# Shaping a minibinder for a PqqD family protein

The target, a PqqD family protein from Bacilli: MVRKVKRELKIINQDDGAMVLDKSRGIYFQVNAAGVIMLEGLSRGMTMDELVKKLENTFSIDYAQAKTDVNEFIDLLKEMELA

The starting minibinder, 94 residues long: EIVEEERVFFDLDGPLFKAEREDPDADVVPYLKRLGDDEFEVRIFDEDGNLLETVEVPALNEEYEKGDYRVKVEKVKNKKGKEVYEVTLTRLKR

Predicted complex (target, then binder):
């Protein structure tokens, strides 16, 4: 099941990742390059399968590892009530 | 004089580095960039995303000052026993 990012977040890109801020709730977190790809993909409405394939190609990792990374990222977003 | 102190915890091995701030009303946020095994760069931003200061941290467990800020990076274990980095950010009153 593909979930959209529920909240408007301020994303400040850096050279190796990004900062993600929700000023209204005082929420802050930092993501690495994979997290940037997943946040941007989710914002564009990419499916989980599309995210997995993007990670596979970008980082040269196998399907199982990419799927695990996507699932973990989505679970963390849900824990913070962002997806 | 110390105006405020903030501690932020970074898990650099995961796709998402959840930062746990001790003061949610703090008006600055750190970004932690790893440059080497024990070498870091801490970039300090306001909540609008403007860069306020960049502090080089060539070693863990030591304090480094630049401008109105003092930073220290320490390797600690989180609640799950995983090694993470604690950044202590102190803003100095001038």
């Amino acid at each position: 099941m593909v979930r959209k990012v529920k909240r408007e977040l301020k994303i400040i890109n850096q050279d190796d990742g990004a900062m993600v801020l929700d000023k209204s709730r005082g929420i802050y977190f930092q993501v690495n390059a994979a997290g940037v790809i997943m946040l941007e993909g989710l914002s564009r409405g990419m499916t989980m399968d599309e995210l997995v394939k993007k990670l596979e190609n970008t980082f040269s990792i196998d399907y199982a590892q990419a799927k695990t990374d996507v699932n973990e990222f989505i679970d963390l977003l849900k824990e913070m009530e962002l997806a | 004089e110390i105006v405020e102190e903030e501690r932020v915890f970074f898990d650099l091995d995961g796709p998402l580095f959840k930062a746990e701030r001790e003061d949610p009303d703090a008006d600055v946020v750190p970004y932690l960039k790893r440059l080497g095994d024990d070498e870091f760069e801490v970039r300090i931003f306001d909540e609008d995303g403007n860069l306020l200061e960049t502090v080089e941290v060539p070693a863990l467990n030591e304090e480094y000052e630049k401008g109105d800020y003092r930073v220290k990076v320490e390797k600690v274990k989180n609640k799950k026993g995983k090694e993470v980095y604690e950044v202590t950010l102190t803003r100095l009153k001038r």

The site centers on a target strand running from Y28 to V31. On one side, target helices present hydrophobic M38, F73, L76, L77 and M80. On the other lie target M19 and L21, bordered by acidic D15 and D16 and basic K10 and K23.

All structures and outcomes here are inferred from computer predictions, not measured. Each candidate is compared with the parent sequence, the best design so far. Residues belong to the binder unless marked as the target's.

## The helical patch and central strand

What happens when L16N, V29L and F45E are combined? L16 nestles against target F29, V31, F73 and L76, V29 against target L21 and Y28, and F45 against target Q14 and M19. Predicted affinity decreases. N16 retains only target L76, so lost hydrophobic packing is a plausible cause.

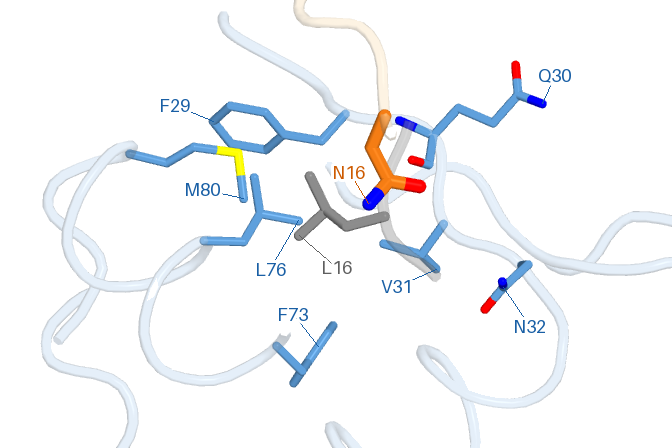
L16N near target F29, V31, F73 and L76, with the old side chain gray, the new one orange and target residues blue. Only one of the repeated predictions is pictured each time, with dashes for its possible hydrogen bonds; the text counts only contacts that most of the models share.

How do F10Y, L16Y and G49N fare? F10 rests on target Q30, L16 occupies the hydrophobic patch, and G49 grazes target K10 and I12. They are predicted to be harmless but are not kept. Y16 trades target F29 and V31 for E72, a loss perhaps offset by Y10's hydrogen bond to target Y28.

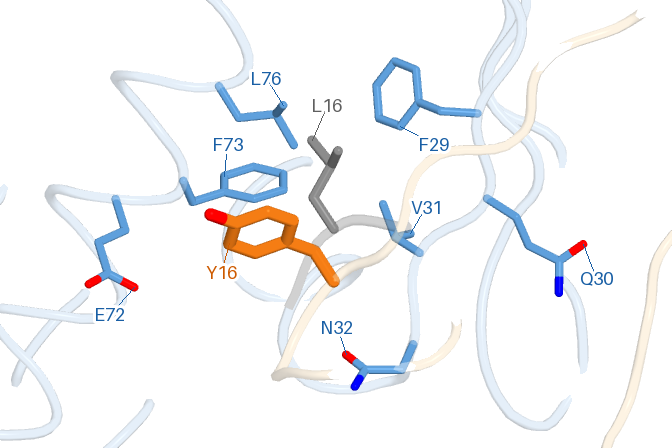
L16Y beside target E72, F73 and L76.

What about F10Q, P24S and Y31H? F10 meets target Q30, P24 skims target G26, and Y31 lies across target Q14, A18, M19 and Q30, hydrogen-bonding to target D16. The modelled interface deteriorates. H31 keeps that bond but loses target A18, and Q10 hardly reaches target Q30, suggesting that the larger rings supply useful packing.

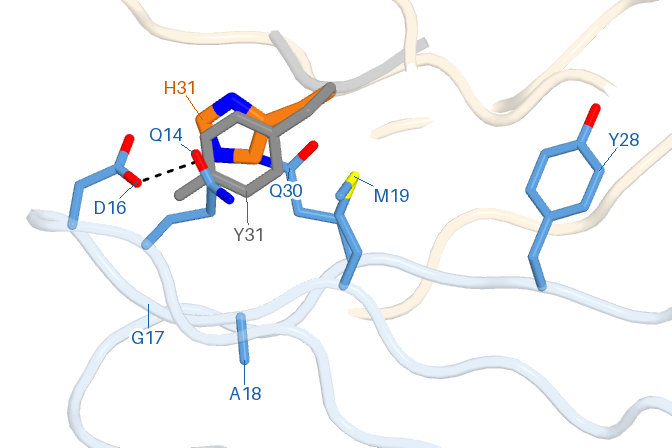
Y31H among target Q14, D16, M19 and Q30.

What follows from G14L, L16T and V29I? G14 brushes target N32, L16 sits in the patch, and V29 touches target L21 and Y28. Predicted affinity holds about level, and the parent sequence stays. T16 loses target F29, but new hydrogen bonds may compensate: T16 to the backbone of target Q30, and L14's backbone to target N32.

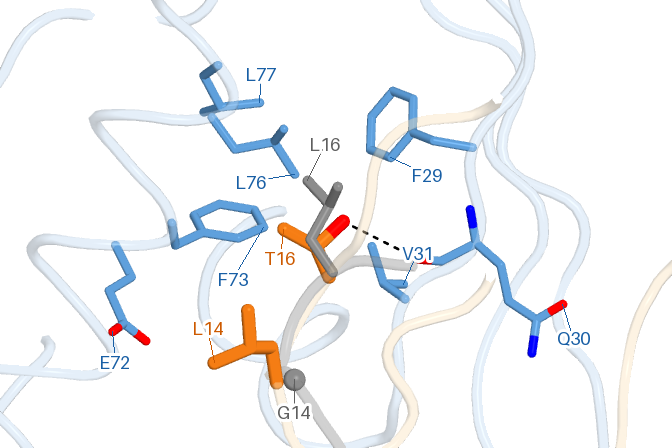
L16T and G14L with target Q30, V31, F73 and L76.

How does the binder respond to F17T, A19P and V29L? F17 leans on target Q30, A19 on target Y28, and V29 on target L21 and Y28. The trio is expected to enhance affinity greatly, and this candidate becomes the parent sequence. T17 pairs backbone to backbone with target Q30, P19 adds target F29, and L29 keeps valine's partners. Threonine's extended shape and proline's rigidity may hold the loop along the target strand, though no change is isolated.

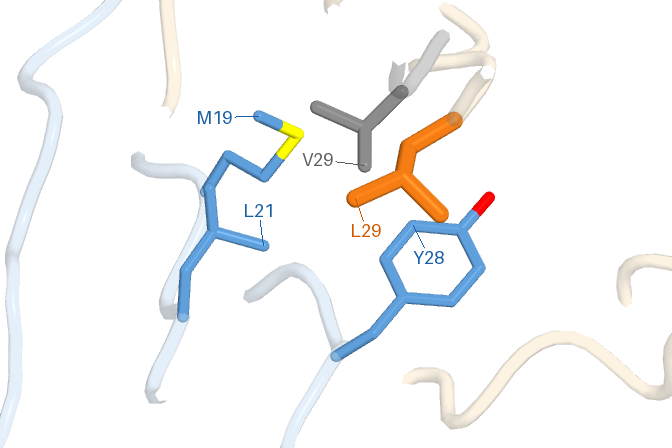
V29L beside target M19, L21 and Y28.

## Both sides of the central strand

What do T17S, P19K and F45W do? T17 pairs with target Q30, P19 contacts target Y28 and F29, and F45 touches target M19. Predicted affinity decreases sharply. S17 keeps the pairing and W45 adds target I12 and Q14, but K19 loses target F29. A looser loop may outweigh the added packing.

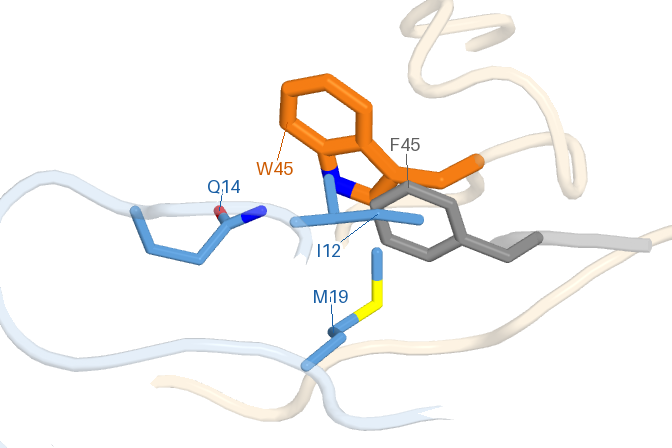
F45W with target I12, Q14 and M19.

Where do L16M, K18L and E74S lead? L16 fills the patch and, like K18, touches target M80, while E74 has no lasting target contact. The changes are predicted to be tolerated, without gain, and are not adopted. M16 exchanges target M80 for L77, and L18 still meets target M80, so the packing seems comparable.

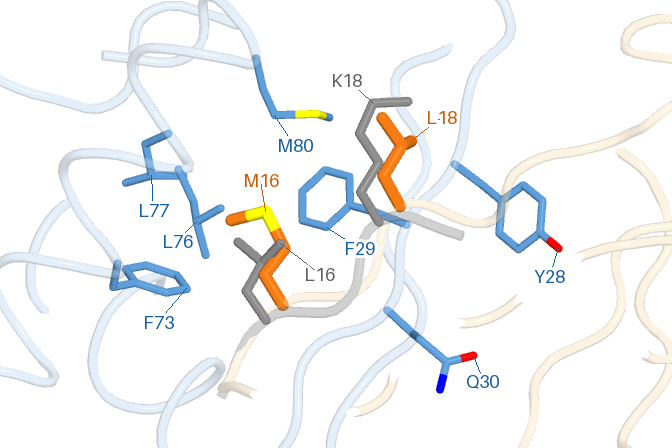
L16M and K18L near target F73, L76, L77 and M80.

And T17L, K18V and G49V? T17 bonds to target Q30, K18 lies against target M80, and G49 just reaches target I12 and L21. This set is predicted to be very damaging. The backbone bond survives and V49 meets target I12 and M19, but R21 leaves target Y28. The contacts offer no clear explanation for so large a drop.

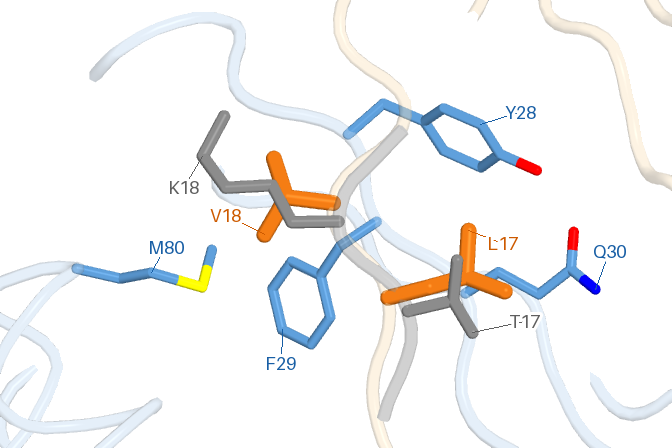
K18V and T17L with target F29, Q30 and M80.

What comes of T17F, P30F and Y31L? The backbones of T17 and P30 bond to target Q30 and Y28, respectively, while Y31 spans the surface from target D16 to Q30. The modelled interface deteriorates markedly. Both backbone bonds persist, so the one at position 17 does not require threonine. L31 loses target D16, A18 and M19, which probably contributes.

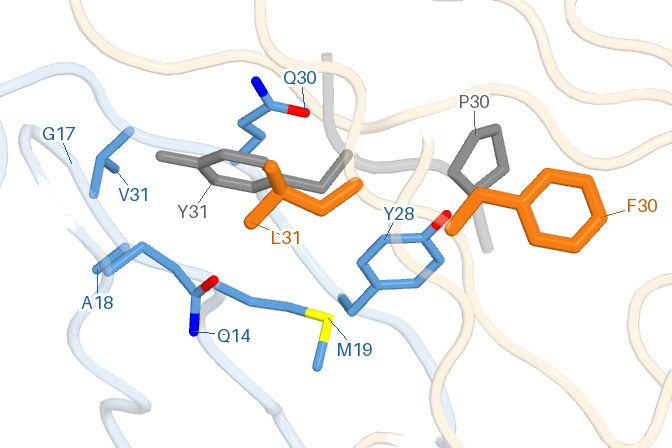
Y31L and P30F near target Q14, M19, Y28 and Q30.

How do T17S, P19G and P30V compare? T17 and P30 hydrogen-bond to the central strand, and P19 rests against target Y28 and F29. They are expected to reduce affinity substantially. G19 gives up that packing for a backbone bond to target Y28. Removing both prolines may leave the binder too flexible.

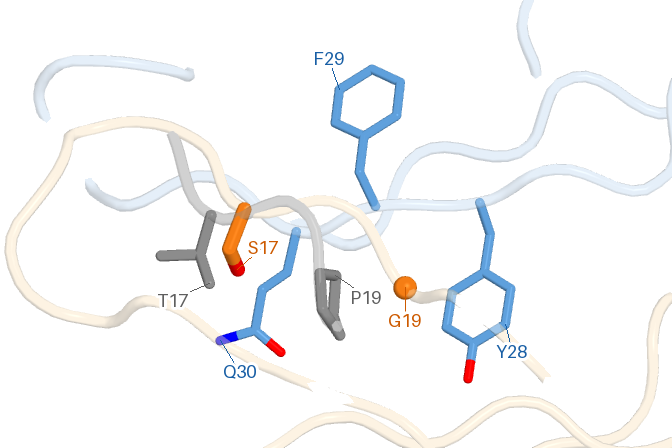
T17S and P19G along target Y28, F29 and Q30.

## The hydrophobic surfaces and their polar borders

What is the effect of L16Q, R21E and P30I? L16 sits in the patch, while R21 and the backbone of P30 engage target Y28. The combination is predicted to be harmful. I30 preserves the backbone bond, but Q16 and E21 make no consistent target contact. Polar glutamine probably suits the patch poorly.

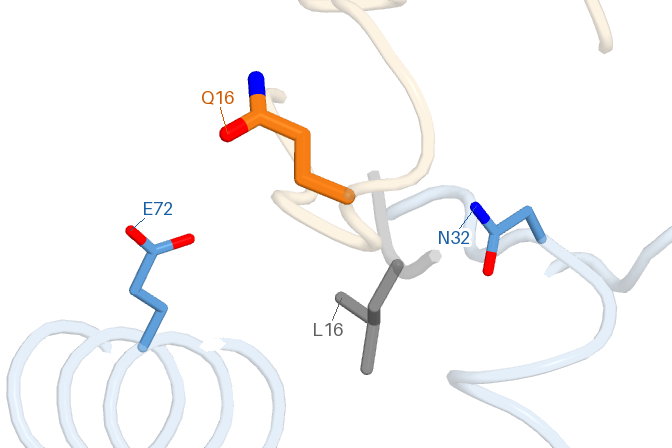
L16Q near target N32 and E72, with the old binder overlaid on the new pose.

What if the changes are L16E, Y31T and R43Y? L16 covers the patch, Y31 bonds to target D16, and R43 bonds to target Q14 and forms a salt bridge with target D15. Predicted affinity decreases. Those polar links disappear, and E16 lies near target E72, where like charges probably repel.

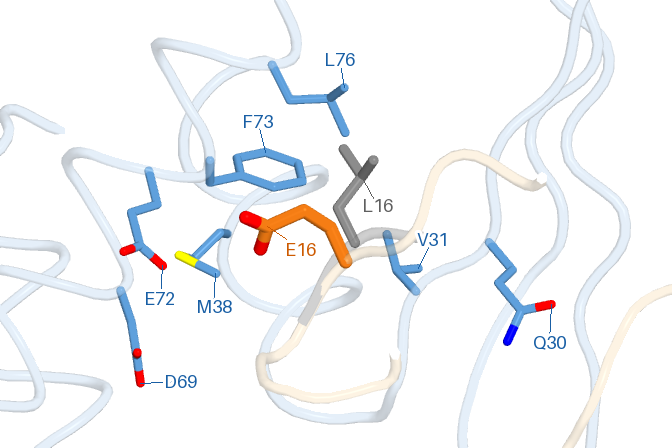
L16E beside target E72, F73 and L76.

How do L29V, L32E and K33E play out? L29 touches target L21 and Y28, L32's backbone bonds to target Q30, and K33 forms a salt bridge with target D15. The modelled interface deteriorates severely. V29 shifts from target L21 to M19, E33 sits near target D16, and the bridges from positions 33 and 43 both vanish. Repulsion from the target's acidic loop is a likely contributor.

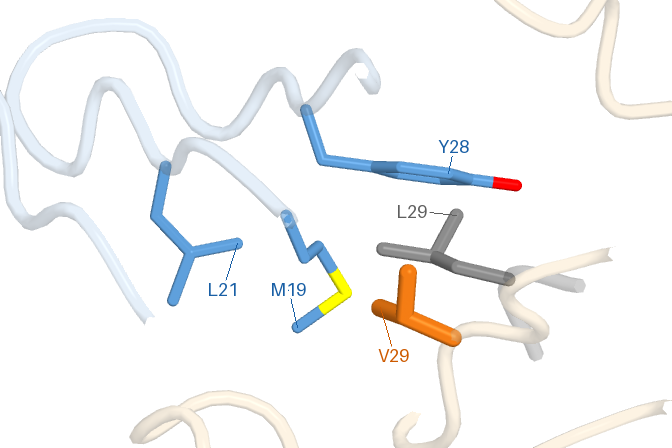
L29V with target M19, L21 and Y28.

What results from R21V, L29T and F45Q? R21 lies on target Y28, L29 on target L21 and Y28, and F45 on target M19. A large reduction in affinity is expected. Q45 retains its partner, but T29 loses target L21, V21 scarcely reaches target Y28, and P30's bond to that tyrosine disappears. Thinner packing here may be responsible.

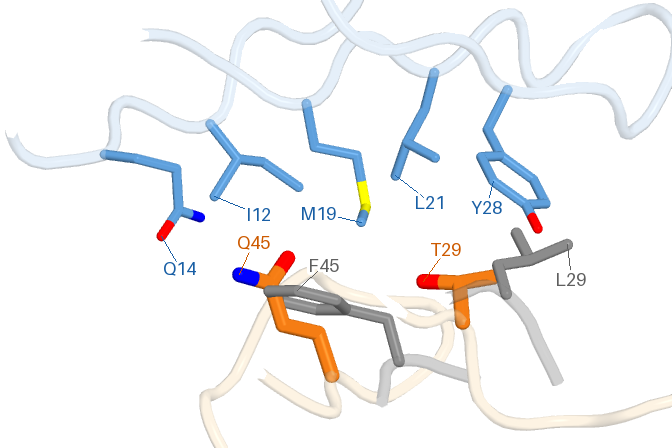
L29T and F45Q near target M19, L21 and Y28.

What about T17N, D48Q and G49S? T17 pairs with target Q30, D48 bonds to target K10 and bridges to target K23, and G49 grazes target I12 and L21. These are predicted to be harmful. S49 gains a hydrogen bond to target K10, but neutral Q48 loses the salt bridge. That loss, or the removal of threonine, may explain the decline.

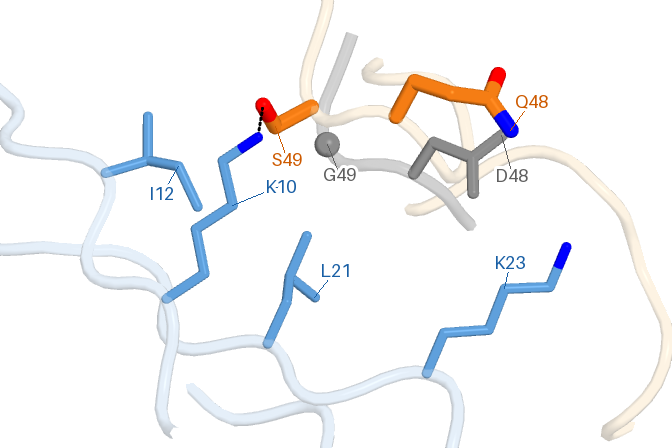
G49S and D48Q beside target K10, I12 and K23.

How does a candidate with T17Y, P19S and Y31F fare? T17 and P19 line the central strand, and Y31 hydrogen-bonds to target D16. Predicted affinity decreases steeply. S19 bonds to the target backbone but loses target F29, Y17 loses the backbone pairing, and F31 lacks the hydroxyl for target D16. Any of these could matter.

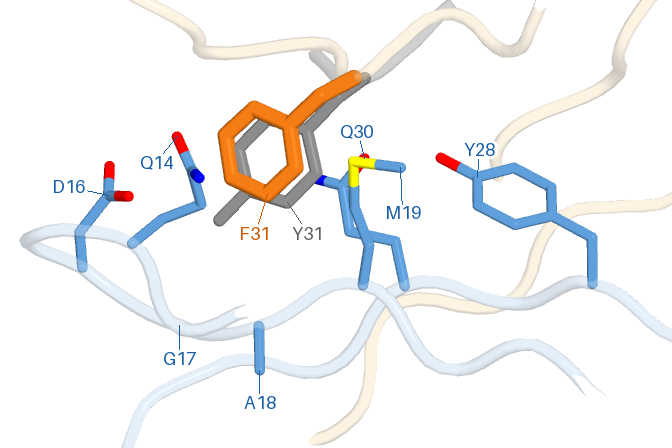
Y31F among target Q14, D16, M19 and Q30.

What happens with P15N, L16M and K18L? P15 pairs with the backbone of target N32 and touches target A34, M38 and F73, L16 fills the patch, and K18 meets target M80. The modelled interface improves, and the changes are kept. N15 gives up target A34 and F73 but adds a hydrogen bond to target N32, while M16 reaches target L77. Since L16M and K18L appear neutral alongside E74S, P15N is the likeliest source of the gain.

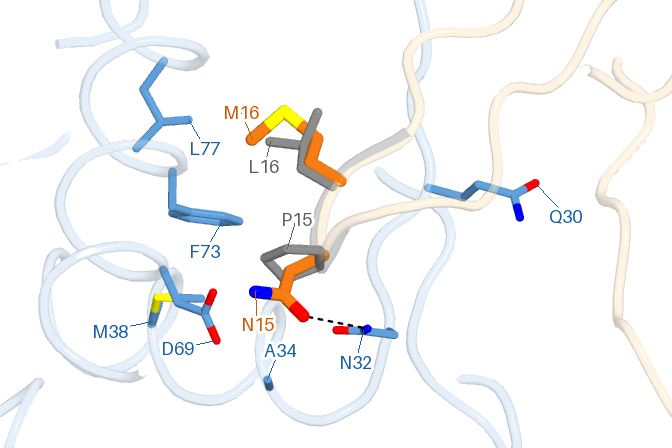
L16M and P15N with target N32, M38, F73 and L77.

## The whole interface

The best design carries P15N, L16M, F17T, K18L, A19P and V29L. Its interface is confidently modelled, and its predicted affinity is far above that of the start.

Its sequence: EIVEEERVFFDLDGNMTLPEREDPDADVLPYLKRLGDDEFEVRIFDEDGNLLETVEVPALNEEYEKGDYRVKVEKVKNKKGKEVYEVTLTRLKR

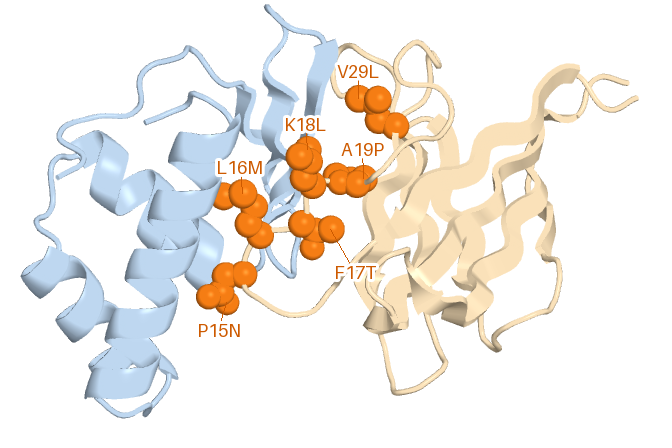
The final complex, with the target pale blue, the binder pale orange and side chains that differ from the start as orange spheres.

The predictions favor a binder loop that follows the target's central strand, with asparagine at 15 bonding to target N32, threonine at 17 beside target Q30, and proline at 19 against target Y28 and F29. Leucine or methionine at 16 suits the hydrophobic patch, though tyrosine and threonine appear tolerated.

Across the strand, they favor leucine at 29, backbone bonds from P30 and L32, and tyrosine at 31, which offers both a ring for packing and a hydroxyl for target D16. F45 covers target M19, basic K33 and R43 complement target D15, and acidic D48 complements target K23.

They disfavor amide or acidic side chains at 16, negative charge beside the target's acidic loop, and replacing T17, P19 or Y31. Because the changes come in groups, each of these preferences remains an inference.